How can one binder suit a surface where charged side chains, exposed backbone and hydrophobic patches lie side by side? This site on orotate phosphoribosyltransferase poses that problem, since any polar group stripped of water needs a new partner. The binder is a 126-residue nanobody that makes contact mainly through its CDR3 loop. All structures and binding effects here are computed, not measured, and may be mistaken.

Target sequence: MHDYQRDFIDFAIRRNVLRFGDFTLKSGRTSPYFFNAGLFDTGSDLLQLGRAYANALQNSGLNYDMLFGPAYKGIPLGTATAMALADKGDDRPWAFNRKEAKEHGEGGNIVGAPLQGRVLIIDDVITAGTAIRESIDTIRAAGAEPAGVLIALDRQERGQSDRSAIQEVEAEFDLPVVSIVRLEQILAYLRETPGFSDRAERVEAYRQAYGV

Starting nanobody: QVQLVESGGGPVEAGGSLRLSCAASGRGASDYYMAWFRQAPGKEREFLSVLRSDGKLVSIADSVKGRFTMSRDPAKITVYLQMNGLKPEDTAVYYCAAYKPTWLQDDDDDEVDWDWGQGTQVTVSS

Numbering is sequential along each chain, without an antibody scheme. Mutations are always in the binder, and each design is compared with the best so far, called the reference.

Briefly, what do p.Gly28Asn and p.Asp113Glu do to predicted binding? Gly28 in CDR1 has no stable target contact, while Asp113 in CDR3 forms a salt bridge with target Arg19 and rests against target Phe34.

They have essentially no predicted effect, so the reference stays. Asn28 remains out of contact, and Glu113 keeps the salt bridge without the packing. Either acid seems able to serve here.

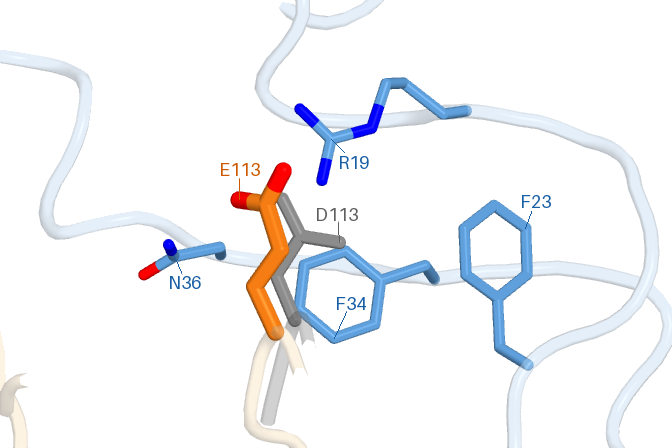
Position 113 in p.Asp113Glu, with the old side chain gray, the new one orange, and target Arg19, Phe23, Phe34 and Asn36 blue. The close-ups each come from a single predicted structure, whose polar contacts are dashed; the text follows the consensus of the predictions, so the two can differ.

Do p.Thr102Ser, p.Leu104Gln and p.Asp113Thr improve modelled binding, or are they a liability? In CDR3, Thr102 hydrogen-bonds to target Asn36 and touches Gly38, Leu104 lies against target Ala37, Gly38, Lys73, Leu77 and Asp124, and Asp113 pairs with target Arg19.

They are a predicted liability and are dropped. The complex cannot be modelled reliably, so the new contacts are unknown. Lost charge or lost packing could be responsible.

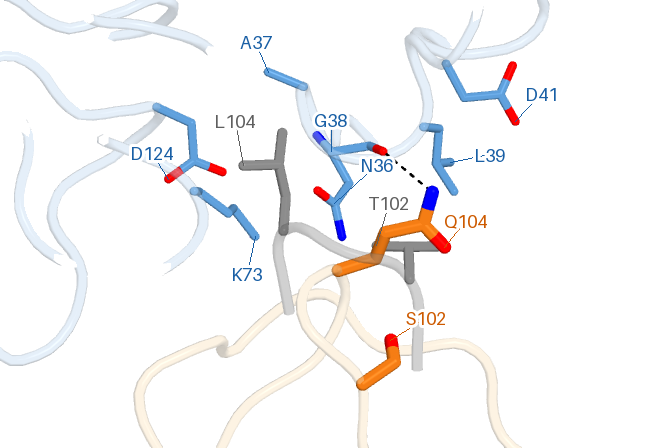
Mutations p.Leu104Gln and p.Thr102Ser, with target Asn36, Ala37, Gly38, Leu39, Asp41, Lys73 and Asp124.

True or false: p.Leu104Ser, which removes the leucine lying among target Ala37, Gly38, Lys73, Leu77 and Asp124, makes predicted binding less tight than in the reference?

False; predicted binding is roughly equal, and the reference stands. Ser104 touches target Ala37 and hydrogen-bonds to Asn36 and the Gly38 backbone, while binder Trp103 gains contact with target Ala37 and Lys73. These gains plausibly offset the missing leucine.

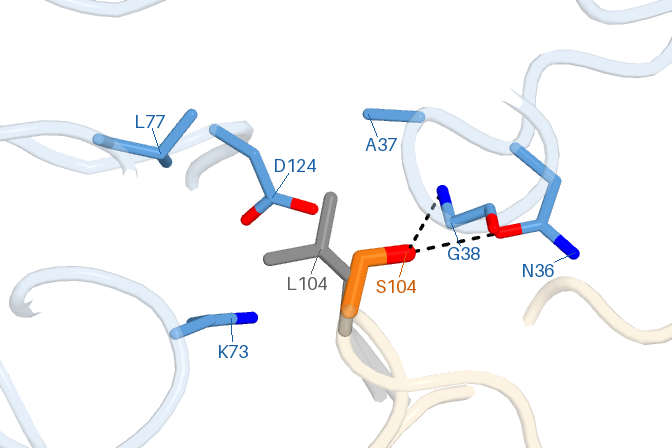
Mutation p.Leu104Ser amid target Asn36, Ala37, Gly38, Lys73, Leu77 and Asp124.

Where does p.Asp113Ser, replacing the acid that meets target Arg19 and Phe34, land relative to the reference?

Below it in predicted binding, so it is discarded. No dependable binding geometry emerges. Since glutamate is tolerated here, the likely requirement is a negative charge facing the arginine.

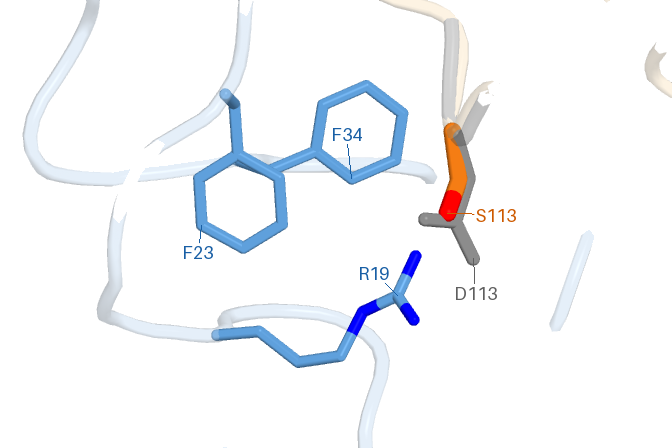
Mutation p.Asp113Ser beside target Arg19, Phe23 and Phe34.

Is combining p.Asp31Ser in CDR1 with p.Val50Asp in CDR2 harmful or helpful? Neither original residue makes lasting contact with the target.

Helpful, the prediction suggests, and this design becomes the reference. Ser31 stays out of contact, but Asp50 forms a salt bridge with target Lys26. That lysine also gains a hydrogen bond with binder Ser59 and loses one with the backbone of binder Asp109. The charge pair is the likeliest explanation, although neither mutation is tested alone.

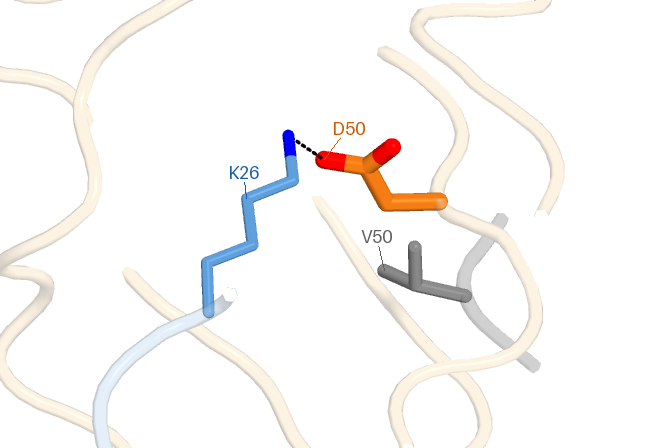
Mutation p.Val50Asp next to target Lys26.

In brief, how do p.Asp50Arg and p.Asp107Val affect computed binding? Asp50 pairs with target Lys26, which Asp107 in CDR3 only grazes.

They impair predicted binding severely and are not kept. The model finds no trustworthy placement for the nanobody. Arginine would put a positive charge near the lysine, probably turning attraction into repulsion, though the valine may contribute.

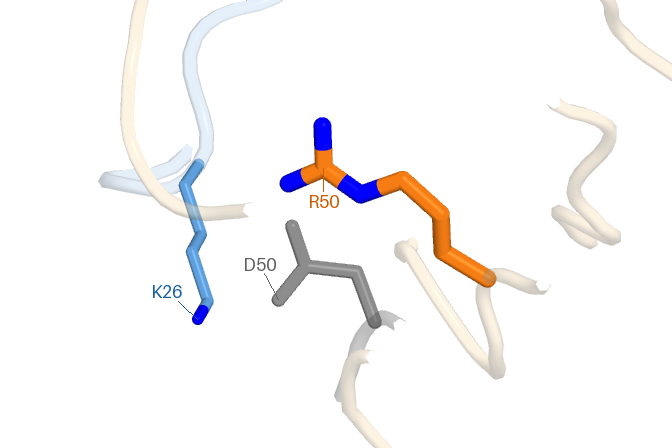
Mutation p.Asp50Arg, shown with target Lys26.

Do p.Trp103Asn, p.Asp108Ser and p.Val112Ile, all in CDR3, improve predicted binding, or are they a liability? Trp103 hydrogen-bonds to the backbone of target Gly38 and Phe40 and nestles against Gly38, Leu46, Pro76 and Leu77. Asp108 brushes target Thr127 and Ala128, and Val112 skims target Thr24 and Phe34.

They are a liability in the model, and the reference holds. Asn103 only just reaches target Gly38 and Asp41, Ser108 and Ile112 remain marginal, and binder Leu104 loses some packing. Asparagine is probably too small and polar for the tryptophan's hydrophobic pocket, though its effect is not isolated.

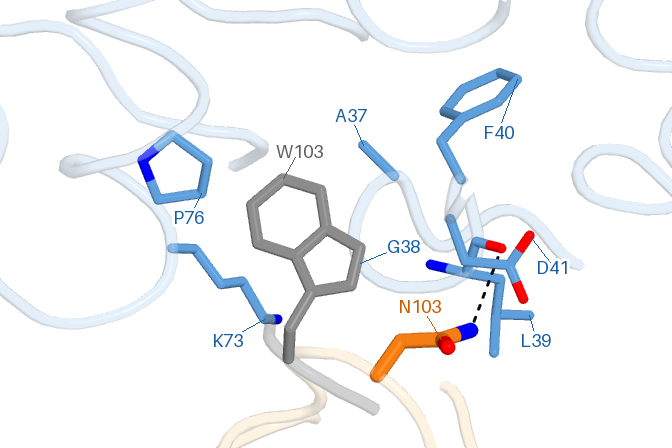
Mutation p.Trp103Asn among target Ala37, Gly38, Leu39, Phe40, Asp41, Lys73 and Pro76.

True or false: the p.Glu111Met design is predicted to bind less tightly than the reference? Glu111 in CDR3 touches target Phe34 and Phe35, hydrogen-bonds to the Phe35 backbone and forms a salt bridge with target Arg155.

False; it is predicted to bind more tightly and becomes the reference. Met111 settles against target Leu25, Tyr33, Phe34 and Phe35, while binder Asp110 takes over the bridge to Arg155. A flexible, nonpolar side chain seems to suit this largely aromatic patch, especially when a neighbour supplies the charge.

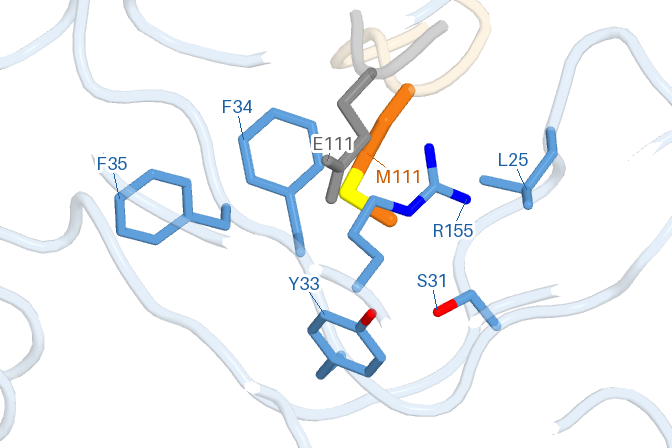
Mutation p.Glu111Met with target Leu25, Ser31, Tyr33, Phe34, Phe35 and Arg155.

Where does p.Asp108Asn land relative to the reference, in which Asp108 hydrogen-bonds to target Thr127 and leans on Ala128?

On par in predicted binding, and it is not adopted. Asn108 has only a glancing contact with target Thr127, suggesting that neither the charge nor that hydrogen bond adds much.

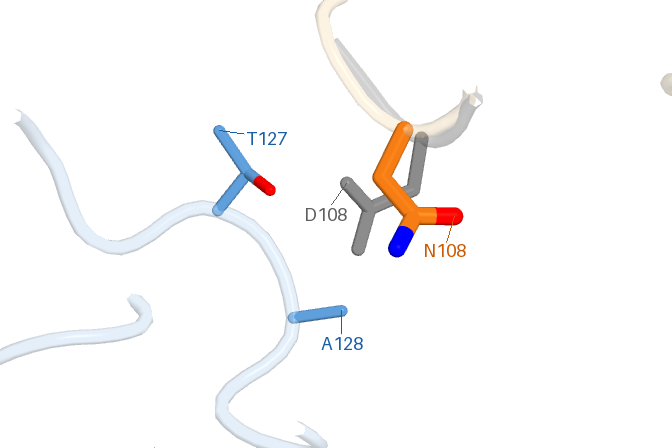
Mutation p.Asp108Asn near target Thr127 and Ala128.

Is the CDR3 trio p.Asp106Ser, p.Asp109Tyr and p.Val112Tyr harmful or helpful? Asp106 forms a salt bridge with target Lys73. Asp109 lightly contacts target Lys26, Lys73, Val125 and Thr127, as Val112 does target Thr24 and Phe34.

Helpful, by the prediction, and all three enter the reference. Ser106 gives up the salt bridge, Tyr109 hydrogen-bonds to the backbone of target Phe35 and packs against Val125, and Tyr112 lies against target Lys26. The larger rings may fill space that was loosely occupied, but credit belongs to the set.

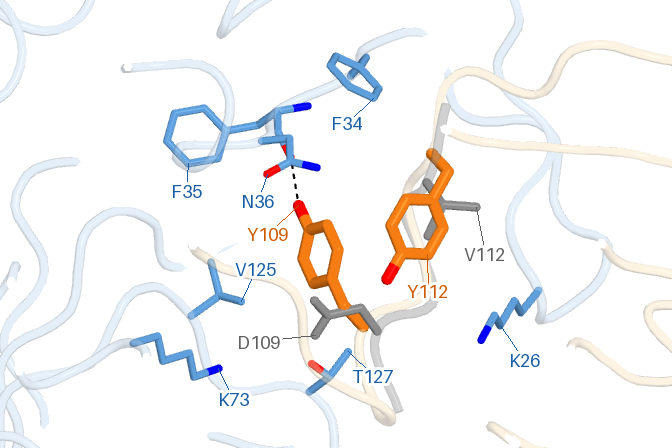
Mutations p.Asp109Tyr and p.Val112Tyr with target Lys26, Phe34, Phe35, Asn36, Lys73, Val125 and Thr127.

Briefly, what does p.Leu104Glu mean for modelled binding? Leu104 still sits among target Ala37, Gly38, Lys73, Leu77 and Asp124.

It impairs predicted binding, so leucine stays. Glu104 lies instead against target Tyr72 and Lys99, forming a salt bridge with the latter, and binder Trp103 loses its hydrogen bond to target Phe40. Because small, neutral serine is tolerated earlier, the trouble may be a longer, charged side chain in a partly hydrophobic spot beside target Asp124.

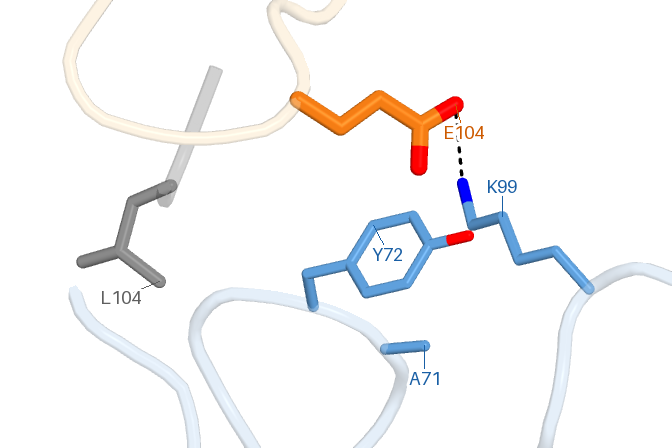
Mutation p.Leu104Glu, with the old binder laid onto the new pose, near target Ala71, Tyr72 and Lys99.

Do p.Asp108Pro and p.Met111Tyr improve computed binding, or are they a liability? Asp108 touches target Ala128, and Met111 covers target Leu25, Tyr33, Phe34 and Phe35.

They are a large predicted liability and are set aside. Tyr111 contacts target Leu25, Phe34 and Arg155, hydrogen-bonding to the arginine, but misses Tyr33 and Phe35. Pro108 merely grazes target Lys26, and binder Tyr109 loses its hold on target Phe35 and Val125. A bulky ring, a proline-constrained backbone or both may distort the loop.

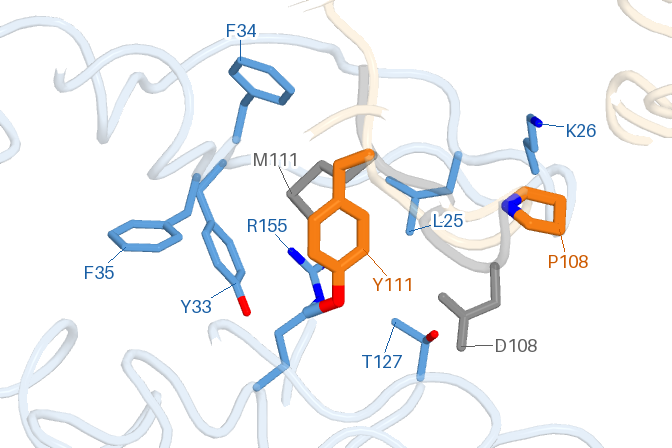
Mutations p.Met111Tyr and p.Asp108Pro with target Leu25, Lys26, Tyr33, Phe34, Phe35, Thr127 and Arg155.

True or false: a design with p.Tyr109Asp and p.Asp113Glu is expected to bind less tightly than the reference? Tyr109 engages target Phe35 and Val125, and Asp113 engages target Arg19 and Phe34.

True, it is predicted to bind less tightly, and the reference is unchanged. Glu113 preserves the contacts at its position, whereas Asp109 only brushes target Lys26, Lys73 and Thr127. With glutamate tolerated at 113 in an earlier design, losing the tyrosine is the more probable cause.

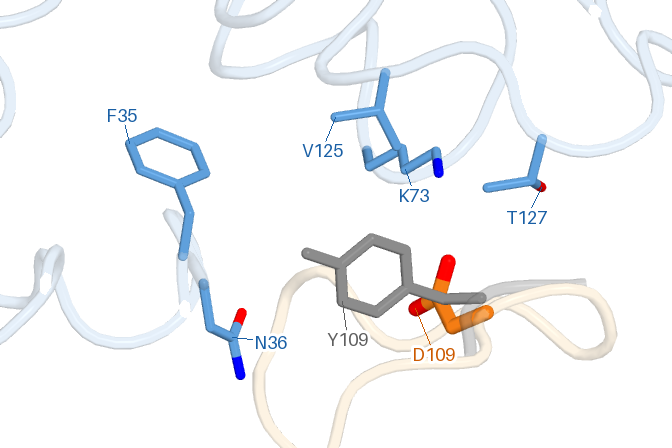
Mutation p.Tyr109Asp beside target Phe35, Asn36, Lys73, Val125 and Thr127.

Where does a design with p.Ser59Gly, p.Ser106Ala and p.Tyr109Pro land relative to the reference? Ser59 in CDR2 and Ser106 just reach target Lys26 and Lys73, respectively, while Tyr109 holds target Phe35 and Val125.

Far below it in predicted binding, so none is kept. Gly59 and Ala106 have no stable contacts, Pro109 skims target Lys26 and Thr127, and binder Asp110 loses its bridge to target Arg155. Proline removes the aromatic ring and may also misalign its neighbour, though the three effects cannot be separated.

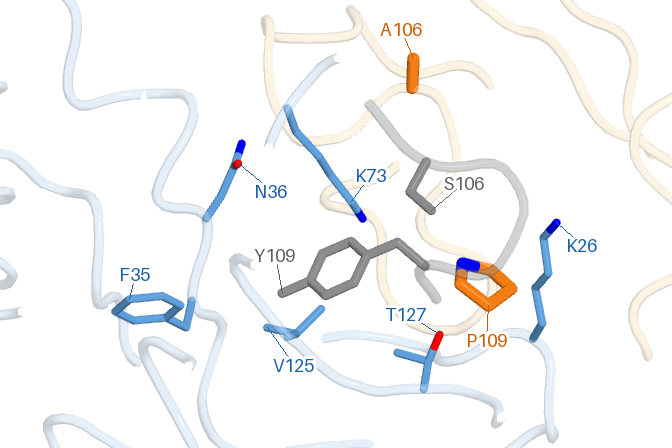
Mutations p.Tyr109Pro and p.Ser106Ala with target Lys26, Phe35, Asn36, Lys73, Val125 and Thr127.

Is p.Asp110Thr harmful or helpful? Asp110 in CDR3 rests on target Lys26, shares a backbone-to-backbone hydrogen bond with it, and pairs with target Arg155.

Harmful, according to the prediction, so aspartate remains. Thr110 keeps the lysine contacts but cannot form the salt bridge, which suggests that the charge pair matters.

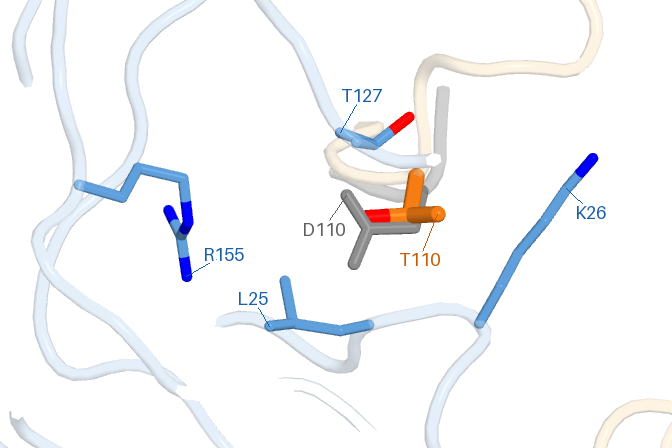
Mutation p.Asp110Thr among target Leu25, Lys26, Thr127 and Arg155.

In short, what happens to modelled binding with p.Asp50Leu and p.Asp110Glu, which replace the salt-bridge partners of target Lys26 and Arg155, respectively?

Predicted binding falls sharply, and the reference stays. Leu50 makes no lasting contact. Glu110 retains the backbone bond to target Lys26 and hydrogen-bonds to the Ser27 backbone, but does not pair with Arg155. Losing both bridges probably explains the drop, and charge alone seems insufficient at 110 without suitable geometry.

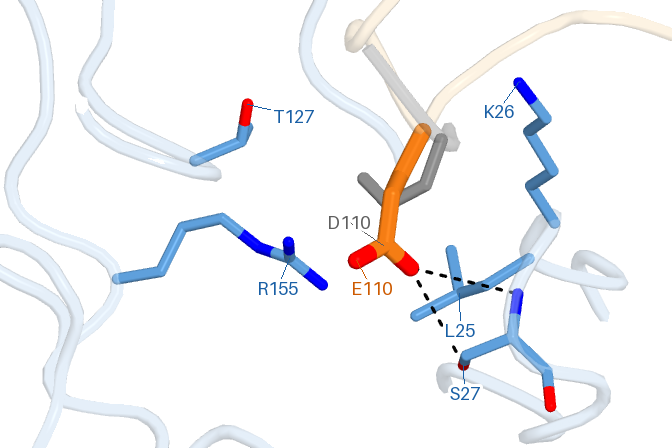
Mutation p.Asp110Glu with target Leu25, Lys26, Ser27, Thr127 and Arg155.

Which design is best overall? It carries p.Asp31Ser, p.Val50Asp, p.Asp106Ser, p.Asp109Tyr, p.Glu111Met and p.Val112Tyr. Its predicted binding is far better than that of the starting nanobody, and its interface is modelled with confidence.

Final sequence: QVQLVESGGGPVEAGGSLRLSCAASGRGASSYYMAWFRQAPGKEREFLSDLRSDGKLVSIADSVKGRFTMSRDPAKITVYLQMNGLKPEDTAVYYCAAYKPTWLQSDDYDMYDWDWGQGTQVTVSS

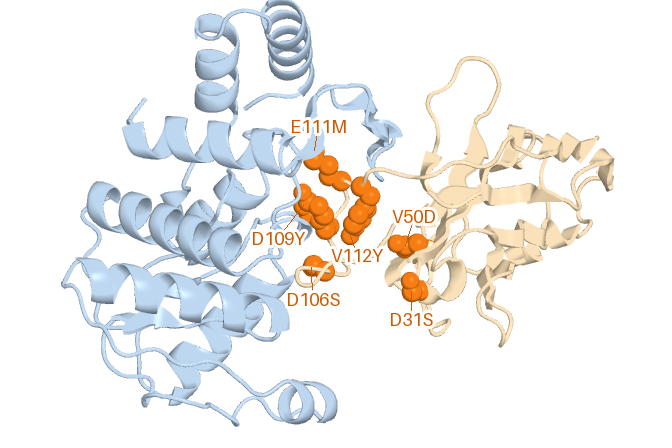
The whole final complex, with the target pale blue, the binder pale orange, and side chains that differ from the start as orange spheres.

What does this target want from a binder?

The predictions favor acids placed opposite three of the target's basic residues: binder Asp50 at Lys26, binder Asp110 at Arg155, and aspartate or perhaps glutamate at binder position 113 facing Arg19. Not every acid is needed, since position 108 accepts asparagine and the best design does without those at 106, 109 and 111.

For packing, they favor binder Trp103 in the pocket lined by target Leu46, Pro76 and Leu77, flexible Met111 on the target's aromatic patch, and Tyr109 spanning target Val125 and the Phe35 backbone. Binder Tyr112 and Trp114, with framework Phe37, Phe47 and Trp116, surround target Thr24 and Lys26, although their individual contributions are untested. Binder position 104 takes leucine or serine.

The predictions disfavor glutamate at 104 and loss of the acid at 110 or 113. On the evidence of combined mutations only, they also argue against replacing Asp50, Trp103 or Tyr109, putting tyrosine at 111, or introducing proline at 108 or 109.